Client: The target is PTS sugar transporter subunit IIA from Lactobacillales: MNLKQAFIENDSIRLGLSADTWQEAVQLAVQPLIDSGAVTSAYYDAIIASTEKYGPYYVLMPGMAMPHAEEGRGVTRNAFALVTLTKAVTFSAGKEVSFLLTLAATDPSIHTTVAIP

The starting nanobody is: EVQLVESGGGLVQTGGSLRLSCTASGSIDDFIFLGWYRQVPGTQYELVAGIFIGDKIHYEDSVKGRFTISRDNAKNTLYLQMNSLKPEDTGMYYCAGLDIDTFPSSWGQGTQVTVSS

Modelled complex:
Amino acid sequence: MNLKQAFIENDSIRLGLSADTWQEAVQLAVQPLIDSGAVTSAYYDAIIASTEKYGPYYVLMPGMAMPHAEEGRGVTRNAFALVTLTKAVTFSAGKEVSFLLTLAATDPSIHTTVAIP
Amino acid sequence: EVQLVESGGGLVQTGGSLRLSCTASGSIDDFIFLGWYRQVPGTQYELVAGIFIGDKIHYEDSVKGRFTISRDNAKNTLYLQMNSLKPEDTGMYYCAGLDIDTFPSSWGQGTQVTVSS
């Protein structure tokens, strides 16, 4: 089974949601993985903490973020979720985001493939 | 790592059409995102159109009904058909993607689109 099928089977794709703050946007992006059991709410807390520590390092393309923590705290299995927003939400440093692809990986080396300053 | 190369830009009159192509050096079957960004002089990069995992397509509001994104996995190619072009569409157009296996964002070098009045 490929990763595309895993997204579909786990209800990991949620389109056209709304958030007012970047914290709310991250919560929405993590929620499909919490719902499926792939992560716990500790992973959300870890992403928030990493964002506060390093800024939004996971904004990899204009308008698109891949929320993840520097550590896989609260991750029980590898998973992805896609959330889109009807309006862009401003992250720190003026970065606008309307597409969030949440990464949860049990292998720490996956988290380090995304540059951390 | 998959390389992306854009082609098909050029100079065209208002109301004209162009078709952009983005050819990948390898398979695009497992990309979780493939899309077109543009940088209009004096602005930030904008996501013009994107194909997300599960074949979900998104268009920026100003191009809806005029632009069509598509892909041909057998040729490892992403397309952007641009019709009814306006001077405001002038900019450098970049093909961009996220590969599910490697997670570095891939960007092409861009192809210039110039729409004269």

Consultant: Every structure and outcome here is a computed prediction, untested by experiment.

Client: Numbering each chain sequentially, could H58N in CDR2 give the binder a tighter hold on the target?

Consultant: No, the predicted hold stays similar. Histidine and asparagine both rest against target Phe99, although the pose shifts. The starting sequence remains the working design.

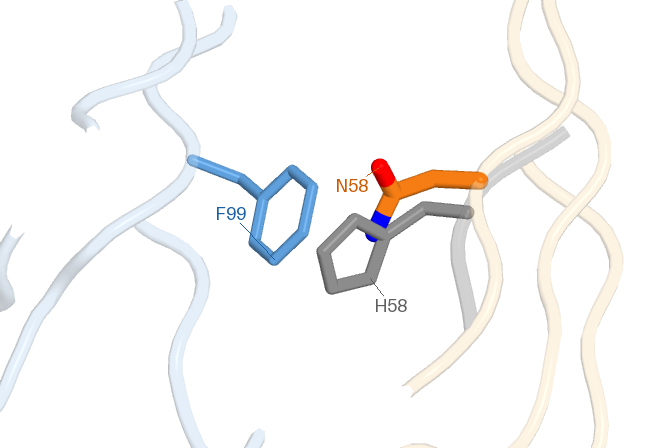
H58N is shown beside target Phe99, with the old side chain gray, the new one orange and the target blue. Each close-up shows one of several predicted models, with close polar atoms joined by dashes; the description keeps to bonds found in a majority of the models.

Client: Say we engineer G54L into CDR2. Gain, loss, or no real change in binding?

Consultant: A predicted gain. Glycine makes no lasting contact, whereas leucine reaches target Lys4, Phe7, Ile8 and Ile13, probably covering a largely hydrophobic patch. Binder Trp107 also picks up target Met61. G54L joins the working design.

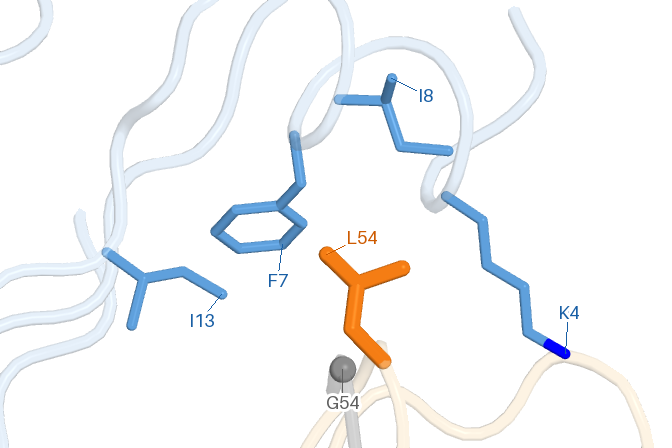
G54L is shown with target Lys4, Phe7, Ile8 and Ile13.

Client: Is L98H in CDR3 favourable or unfavourable for binding?

Consultant: Strongly unfavourable, as modelled. Leucine lies against target Leu60, but with histidine the binder cannot be placed reliably. A polar ring may suit that greasy surface poorly.

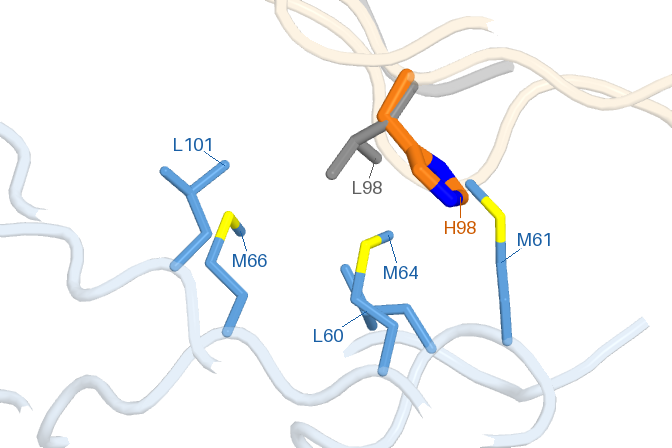
L98H, laid onto the earlier pose, is shown with target Leu60, Met61, Met64, Met66 and Leu101.

Client: Does L54F bring about stronger binding than that of the working design?

Consultant: No, predicted binding weakens sharply. Leucine meets target Lys4, Phe7, Ile8 and Ile13, while phenylalanine yields no dependable arrangement. Both are hydrophobic, so size or shape is the likely problem.

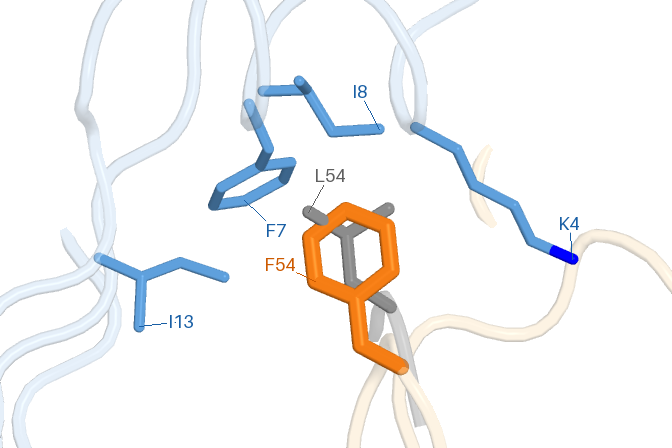
L54F is shown with target Lys4, Phe7, Ile8 and Ile13.

Client: Evaluate L54I with A96L and G97Y in CDR3: better binder, worse binder, or equivalent?

Consultant: A much worse binder is predicted, with its placement uncertain. Binder Ala96 and Gly97 only graze target Met61, and larger residues may crowd the loop's base. Isoleucine also changes the branching beside target Phe7, so no single substitution can be blamed.

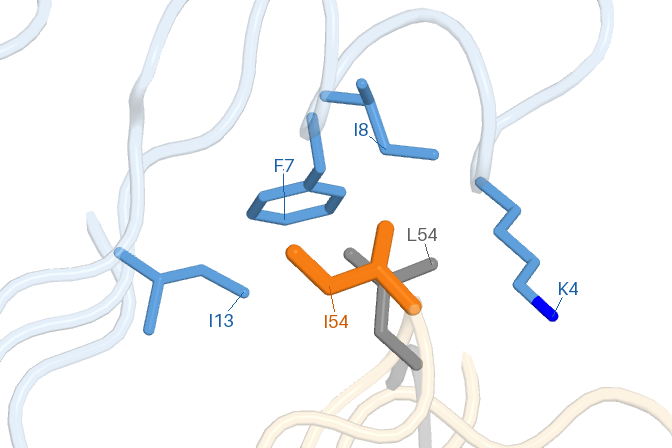
L54I is shown with target Lys4, Phe7, Ile8 and Ile13.

Client: H58T would impair recognition of the target. True?

Consultant: True, recognition is expected to suffer. Threonine touches target Phe99 just as histidine does, so the contacts leave the loss unexplained.

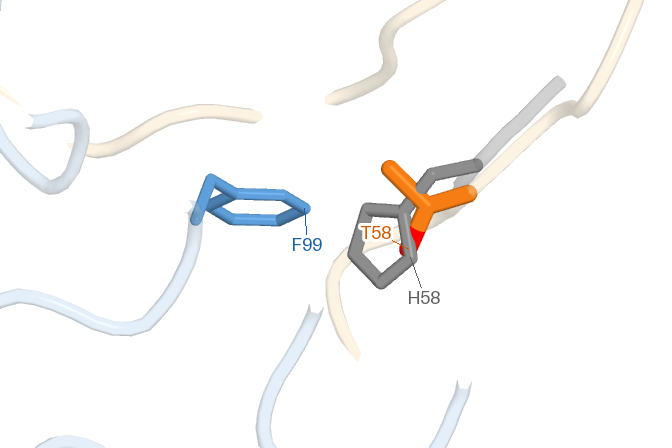
H58T is shown beside target Phe99.

Client: Could F33R in CDR1, with G97I and I100Y in CDR3, tighten the hold?

Consultant: No, the modelled hold is far looser, in a different pose. Binder Ile100 meets target Phe80; tyrosine adds Leu3, Ala6, Phe7 and a hydrogen bond to the Phe80 backbone. However, binder Arg33 only brushes target Val114, where phenylalanine lies against Met61 and Met64, and binder Ile97 finds no partner. Losing the ring on those methionines may outweigh the additions.

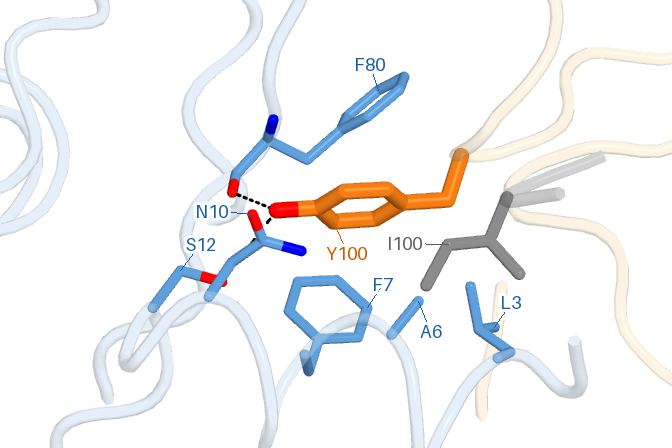
I100Y is shown with target Leu3, Ala6, Phe7 and Phe80, the old binder laid onto the new pose.

Client: Say we introduce F52L and K56I in CDR2, plus F103L in CDR3. Gain, loss, or no real change?

Consultant: A computed gain. The pose shifts, and binder Leu52 keeps target Leu82 and Phe99. Binder Ile56 touches target Leu15 as well as Ile13, plausibly suiting that nonpolar strand better than charged lysine. Position 103 gives up target Met66 and Val114. All three enter the working design, though this comparison cannot divide the credit.

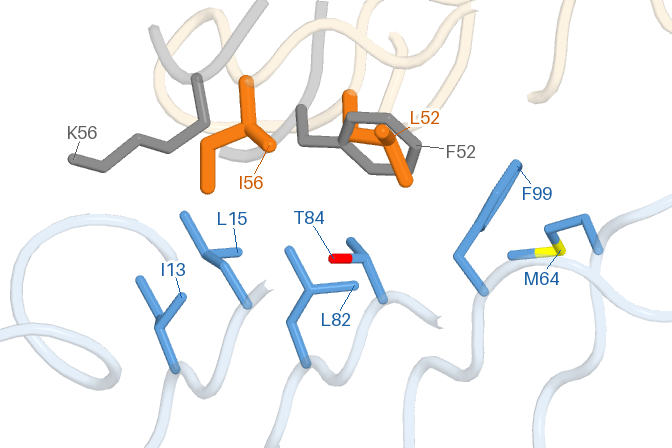
F52L and K56I are shown with target Ile13, Leu15, Leu82 and Phe99.

Client: Is combining L52F, H58N and the CDR3 substitution D101F favourable or unfavourable?

Consultant: Unfavourable, by prediction. Binder Phe52 keeps target Leu82 but loses Phe99. Position 58 trades faint contact with target Leu85 and Ser98 for Phe99, and position 101 stays off the target. The contacts single out no culprit.

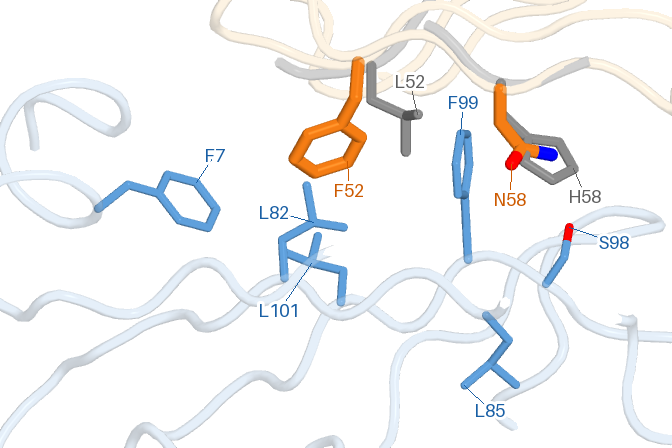
L52F and H58N are shown with target Leu82, Leu85, Ser98 and Phe99.

Client: Do I53Y and H58Y in CDR2, together with L98N, strengthen binding?

Consultant: No, computed binding weakens greatly. Binder Tyr53 keeps target Phe7 and adds Lys4, and binder Tyr58 settles against target Ser98. But position 98 goes from resting on target Leu60 and Met64 to skimming Leu60 and Met61. A small polar amide on that hydrophobic patch is one plausible cause.

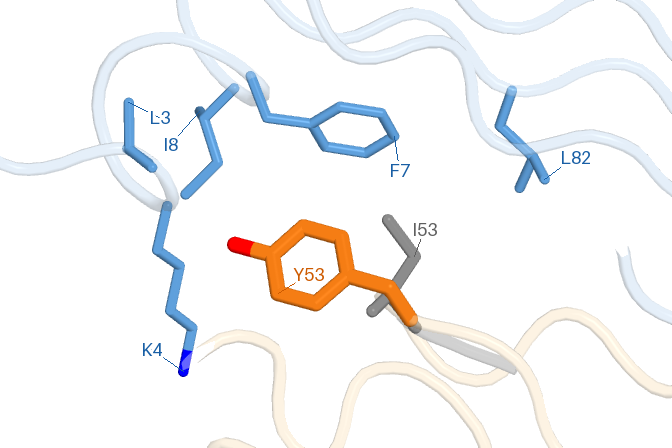
I53Y is shown with target Leu3, Lys4, Phe7, Ile8 and Leu82.

Client: Evaluate F33M, L52W and G97F together: better, worse, or equivalent?

Consultant: A far worse binder, as modelled. Position 33 retains target Met61 but loses Phe99. Tryptophan at 52 keeps target Phe99 while exchanging Leu82 for Met64, and phenylalanine at 97 loses glycine's light touch on Met61. The redistributed bulk may fit this surface less well.

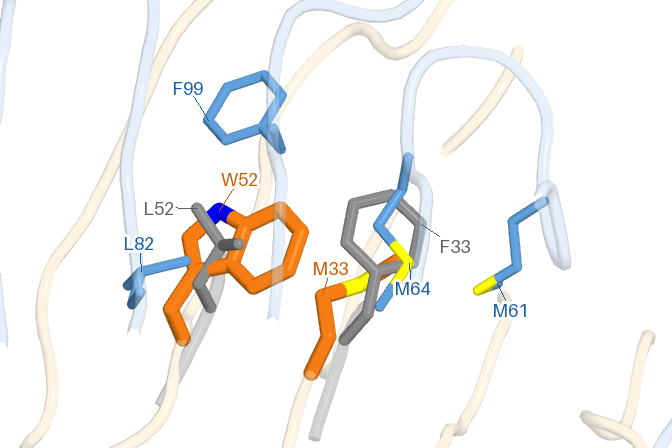
L52W and F33M are shown with target Met61, Met64, Leu82 and Phe99.

Client: D101F alone would impair recognition. True?

Consultant: True, predicted recognition is impaired. Neither residue engages the target consistently, so the effect is probably indirect, perhaps through loop shape. Elsewhere, binder Ile56, Leu98 and Ser105 lose target Ile13, Leu60 and Met61 respectively, although CDR2 gains contacts with Lys4 and Ile8.

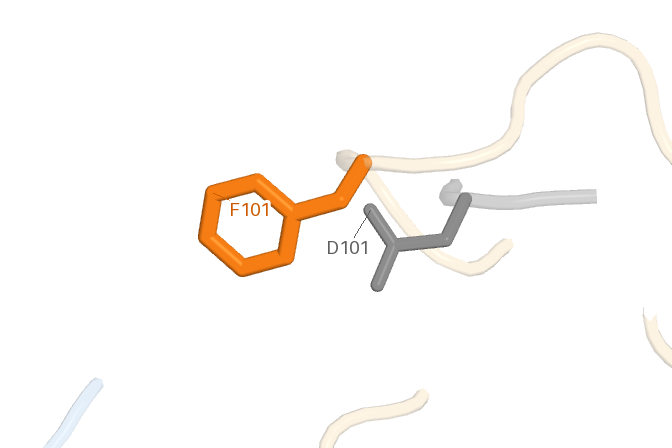
D101F is shown with no target residue close enough to draw.

Client: Could H58N alone tighten the hold of the present working design?

Consultant: No, a looser hold is expected. Histidine lightly touches target Leu85 and Ser98, while asparagine sits against Phe99, which does not obviously explain a loss. The same substitution is neutral in the starting design, so its effect appears to depend on its surroundings.

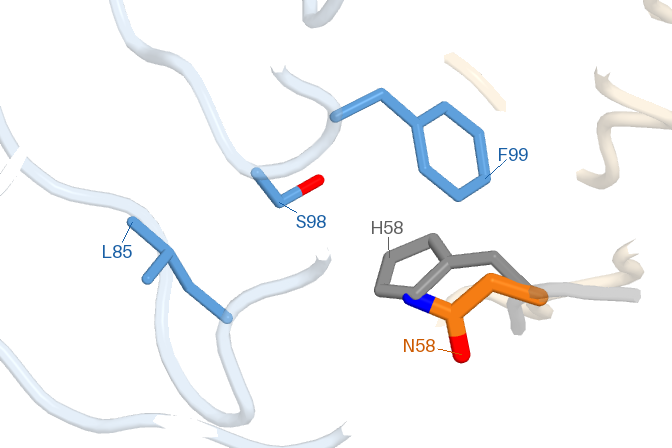
H58N is shown with target Leu85, Ser98 and Phe99.

Client: Say we engineer in I53L, I56F and I100F. Gain, loss, or no real change?

Consultant: A large predicted loss. The three binder isoleucines meet target Phe7, the Ile13 and Leu15 pair, and Met66, respectively. Their replacements give no trustworthy pose. All remain hydrophobic, which suggests that shape matters at one or more of these sites.

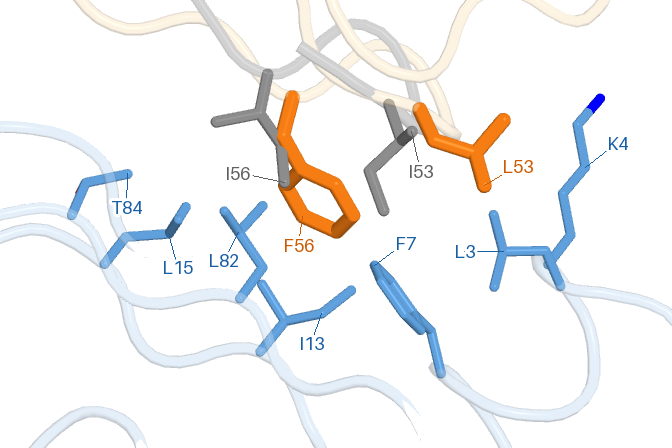
I53L and I56F are shown with target Phe7, Ile13, Leu15 and Leu82.

Client: Is I32D in CDR1 favourable or unfavourable?

Consultant: Favourable, by prediction. Isoleucine touches target Leu101, whereas aspartate has no lasting partner, and binder Leu98 gains target Met61. Aspartate may face solvent and let neighbouring loops settle, but the contacts alone do not establish why it helps. I32D joins the working design.

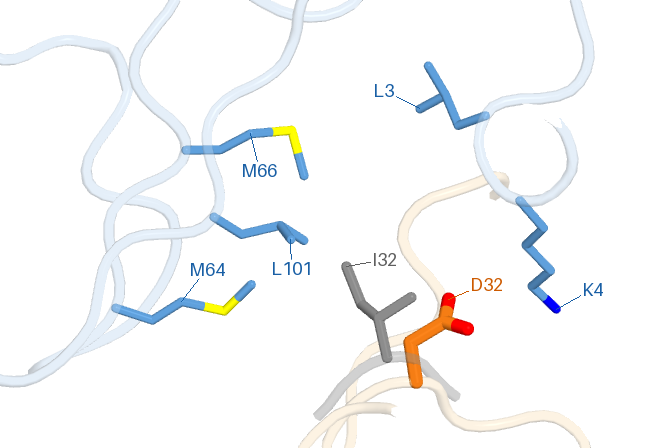
I32D is shown with target Leu3, Lys4, Met64, Met66 and Leu101.

Client: Do D32I, L52F and the CDR3 substitution P104A bring about stronger binding?

Consultant: No, modelled binding is much weaker. Binder Ile32 gains target Phe7 and Leu101, position 52 keeps Leu82 and Phe99, and position 104 stays out of contact. Binder Ile53, His58 and Ile100 each lose a target partner. Undoing the helpful I32D probably contributes, and removing proline may loosen CDR3.

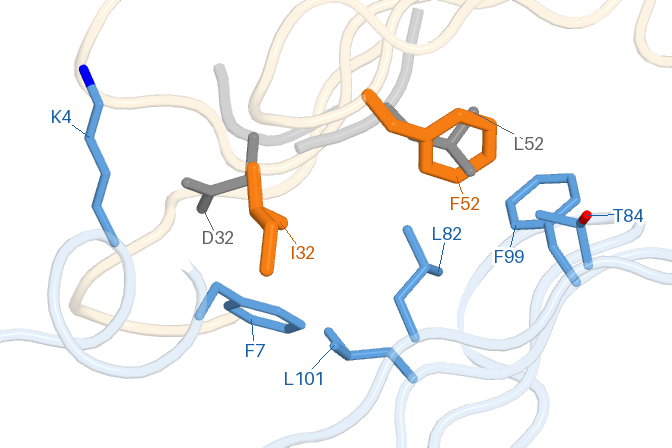
L52F and D32I are shown with target Phe7, Leu82, Phe99 and Leu101.

Client: Evaluate L52F by itself: better, worse, or equivalent?

Consultant: A worse binder is predicted. The ring adds target Phe7 and Leu101 to Leu82 and Phe99, yet binder Ile53 loses target Leu82 and binder His58 loses target Ser98. Leucine is preferred here, possibly because it leaves room for its neighbours.

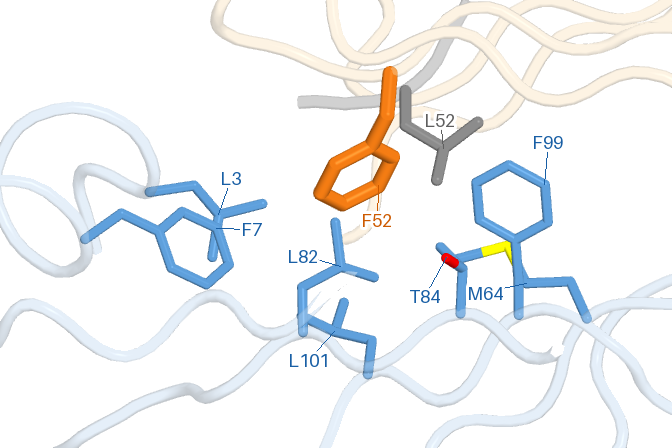
L52F is shown with target Phe7, Leu82, Phe99 and Leu101.

Client: L98K would impair recognition. True?

Consultant: True, computed recognition declines. Lysine keeps target Leu60 and Met61 but loses Met64. Its carbon chain may partly stand in for leucine, while its charge probably suits the patch poorly.

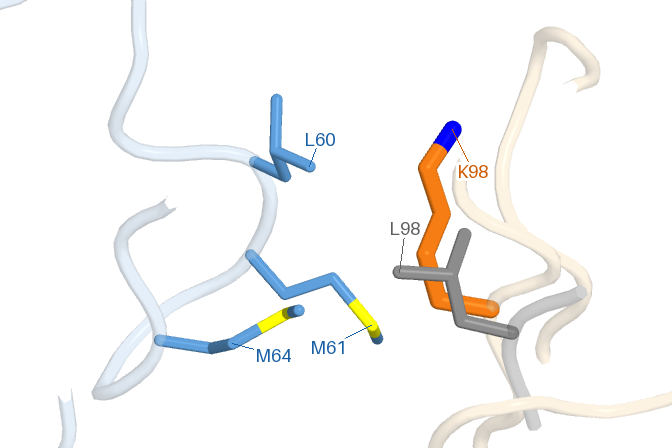
L98K is shown with target Leu60, Met61 and Met64.

Client: Which design is best overall?

Consultant: The one carrying I32D, F52L, G54L, K56I and F103L. It is predicted to bind far better than the start, with a confidently modelled interface: EVQLVESGGGLVQTGGSLRLSCTASGSIDDFDFLGWYRQVPGTQYELVAGILILDIIHYEDSVKGRFTISRDNAKNTLYLQMNSLKPEDTGMYYCAGLDIDTLPSSWGQGTQVTVSS

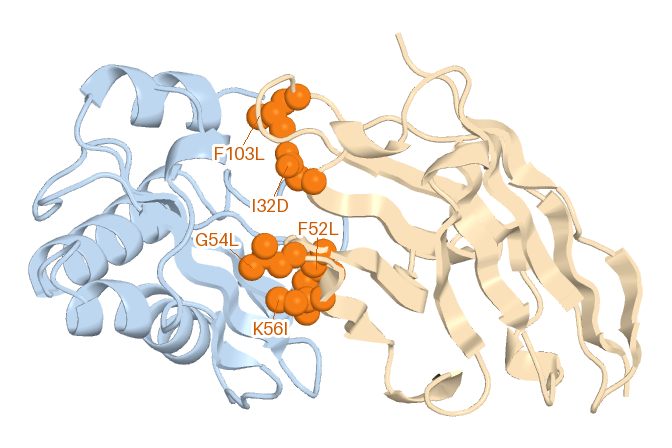
The final complex shows the target in pale blue and the binder in pale orange, with side chains that differ from the start as orange spheres.

Client: What does this target want from a binder?

Consultant: The predictions favour hydrophobic side chains of well-matched size. The target loop bearing Leu60, Met61, Pro62 and Met64 is met by binder Phe33, Leu98 and Ser105, along with framework Tyr37, Tyr45 and Trp107. Tyr37 also hydrogen-bonds to the target Pro62 backbone, though no design varies those framework residues. Binder Ile100 covers target Met66, and binder Leu47 meets target Phe99.

In CDR2, the predictions favour aliphatic residues: Leu52 against target Leu82 and Phe99, Ile53 against target Phe7 and Leu82, and Ile56 against target Ile13 and Leu15. Evidence for 53 and 56 comes only from combined substitutions. Leucine at 54 outperforms glycine and phenylalanine, although it is not among the final design's main contacts. Binder His58 is worth keeping, as are Asp32 and Asp101, even though neither aspartate holds the target directly.

The predictions argue against polar or charged residues at 98, phenylalanine at 52, 54 or 101, and, less certainly, replacing Phe33 or enlarging Gly97. Touching more of the target does not by itself improve predicted binding.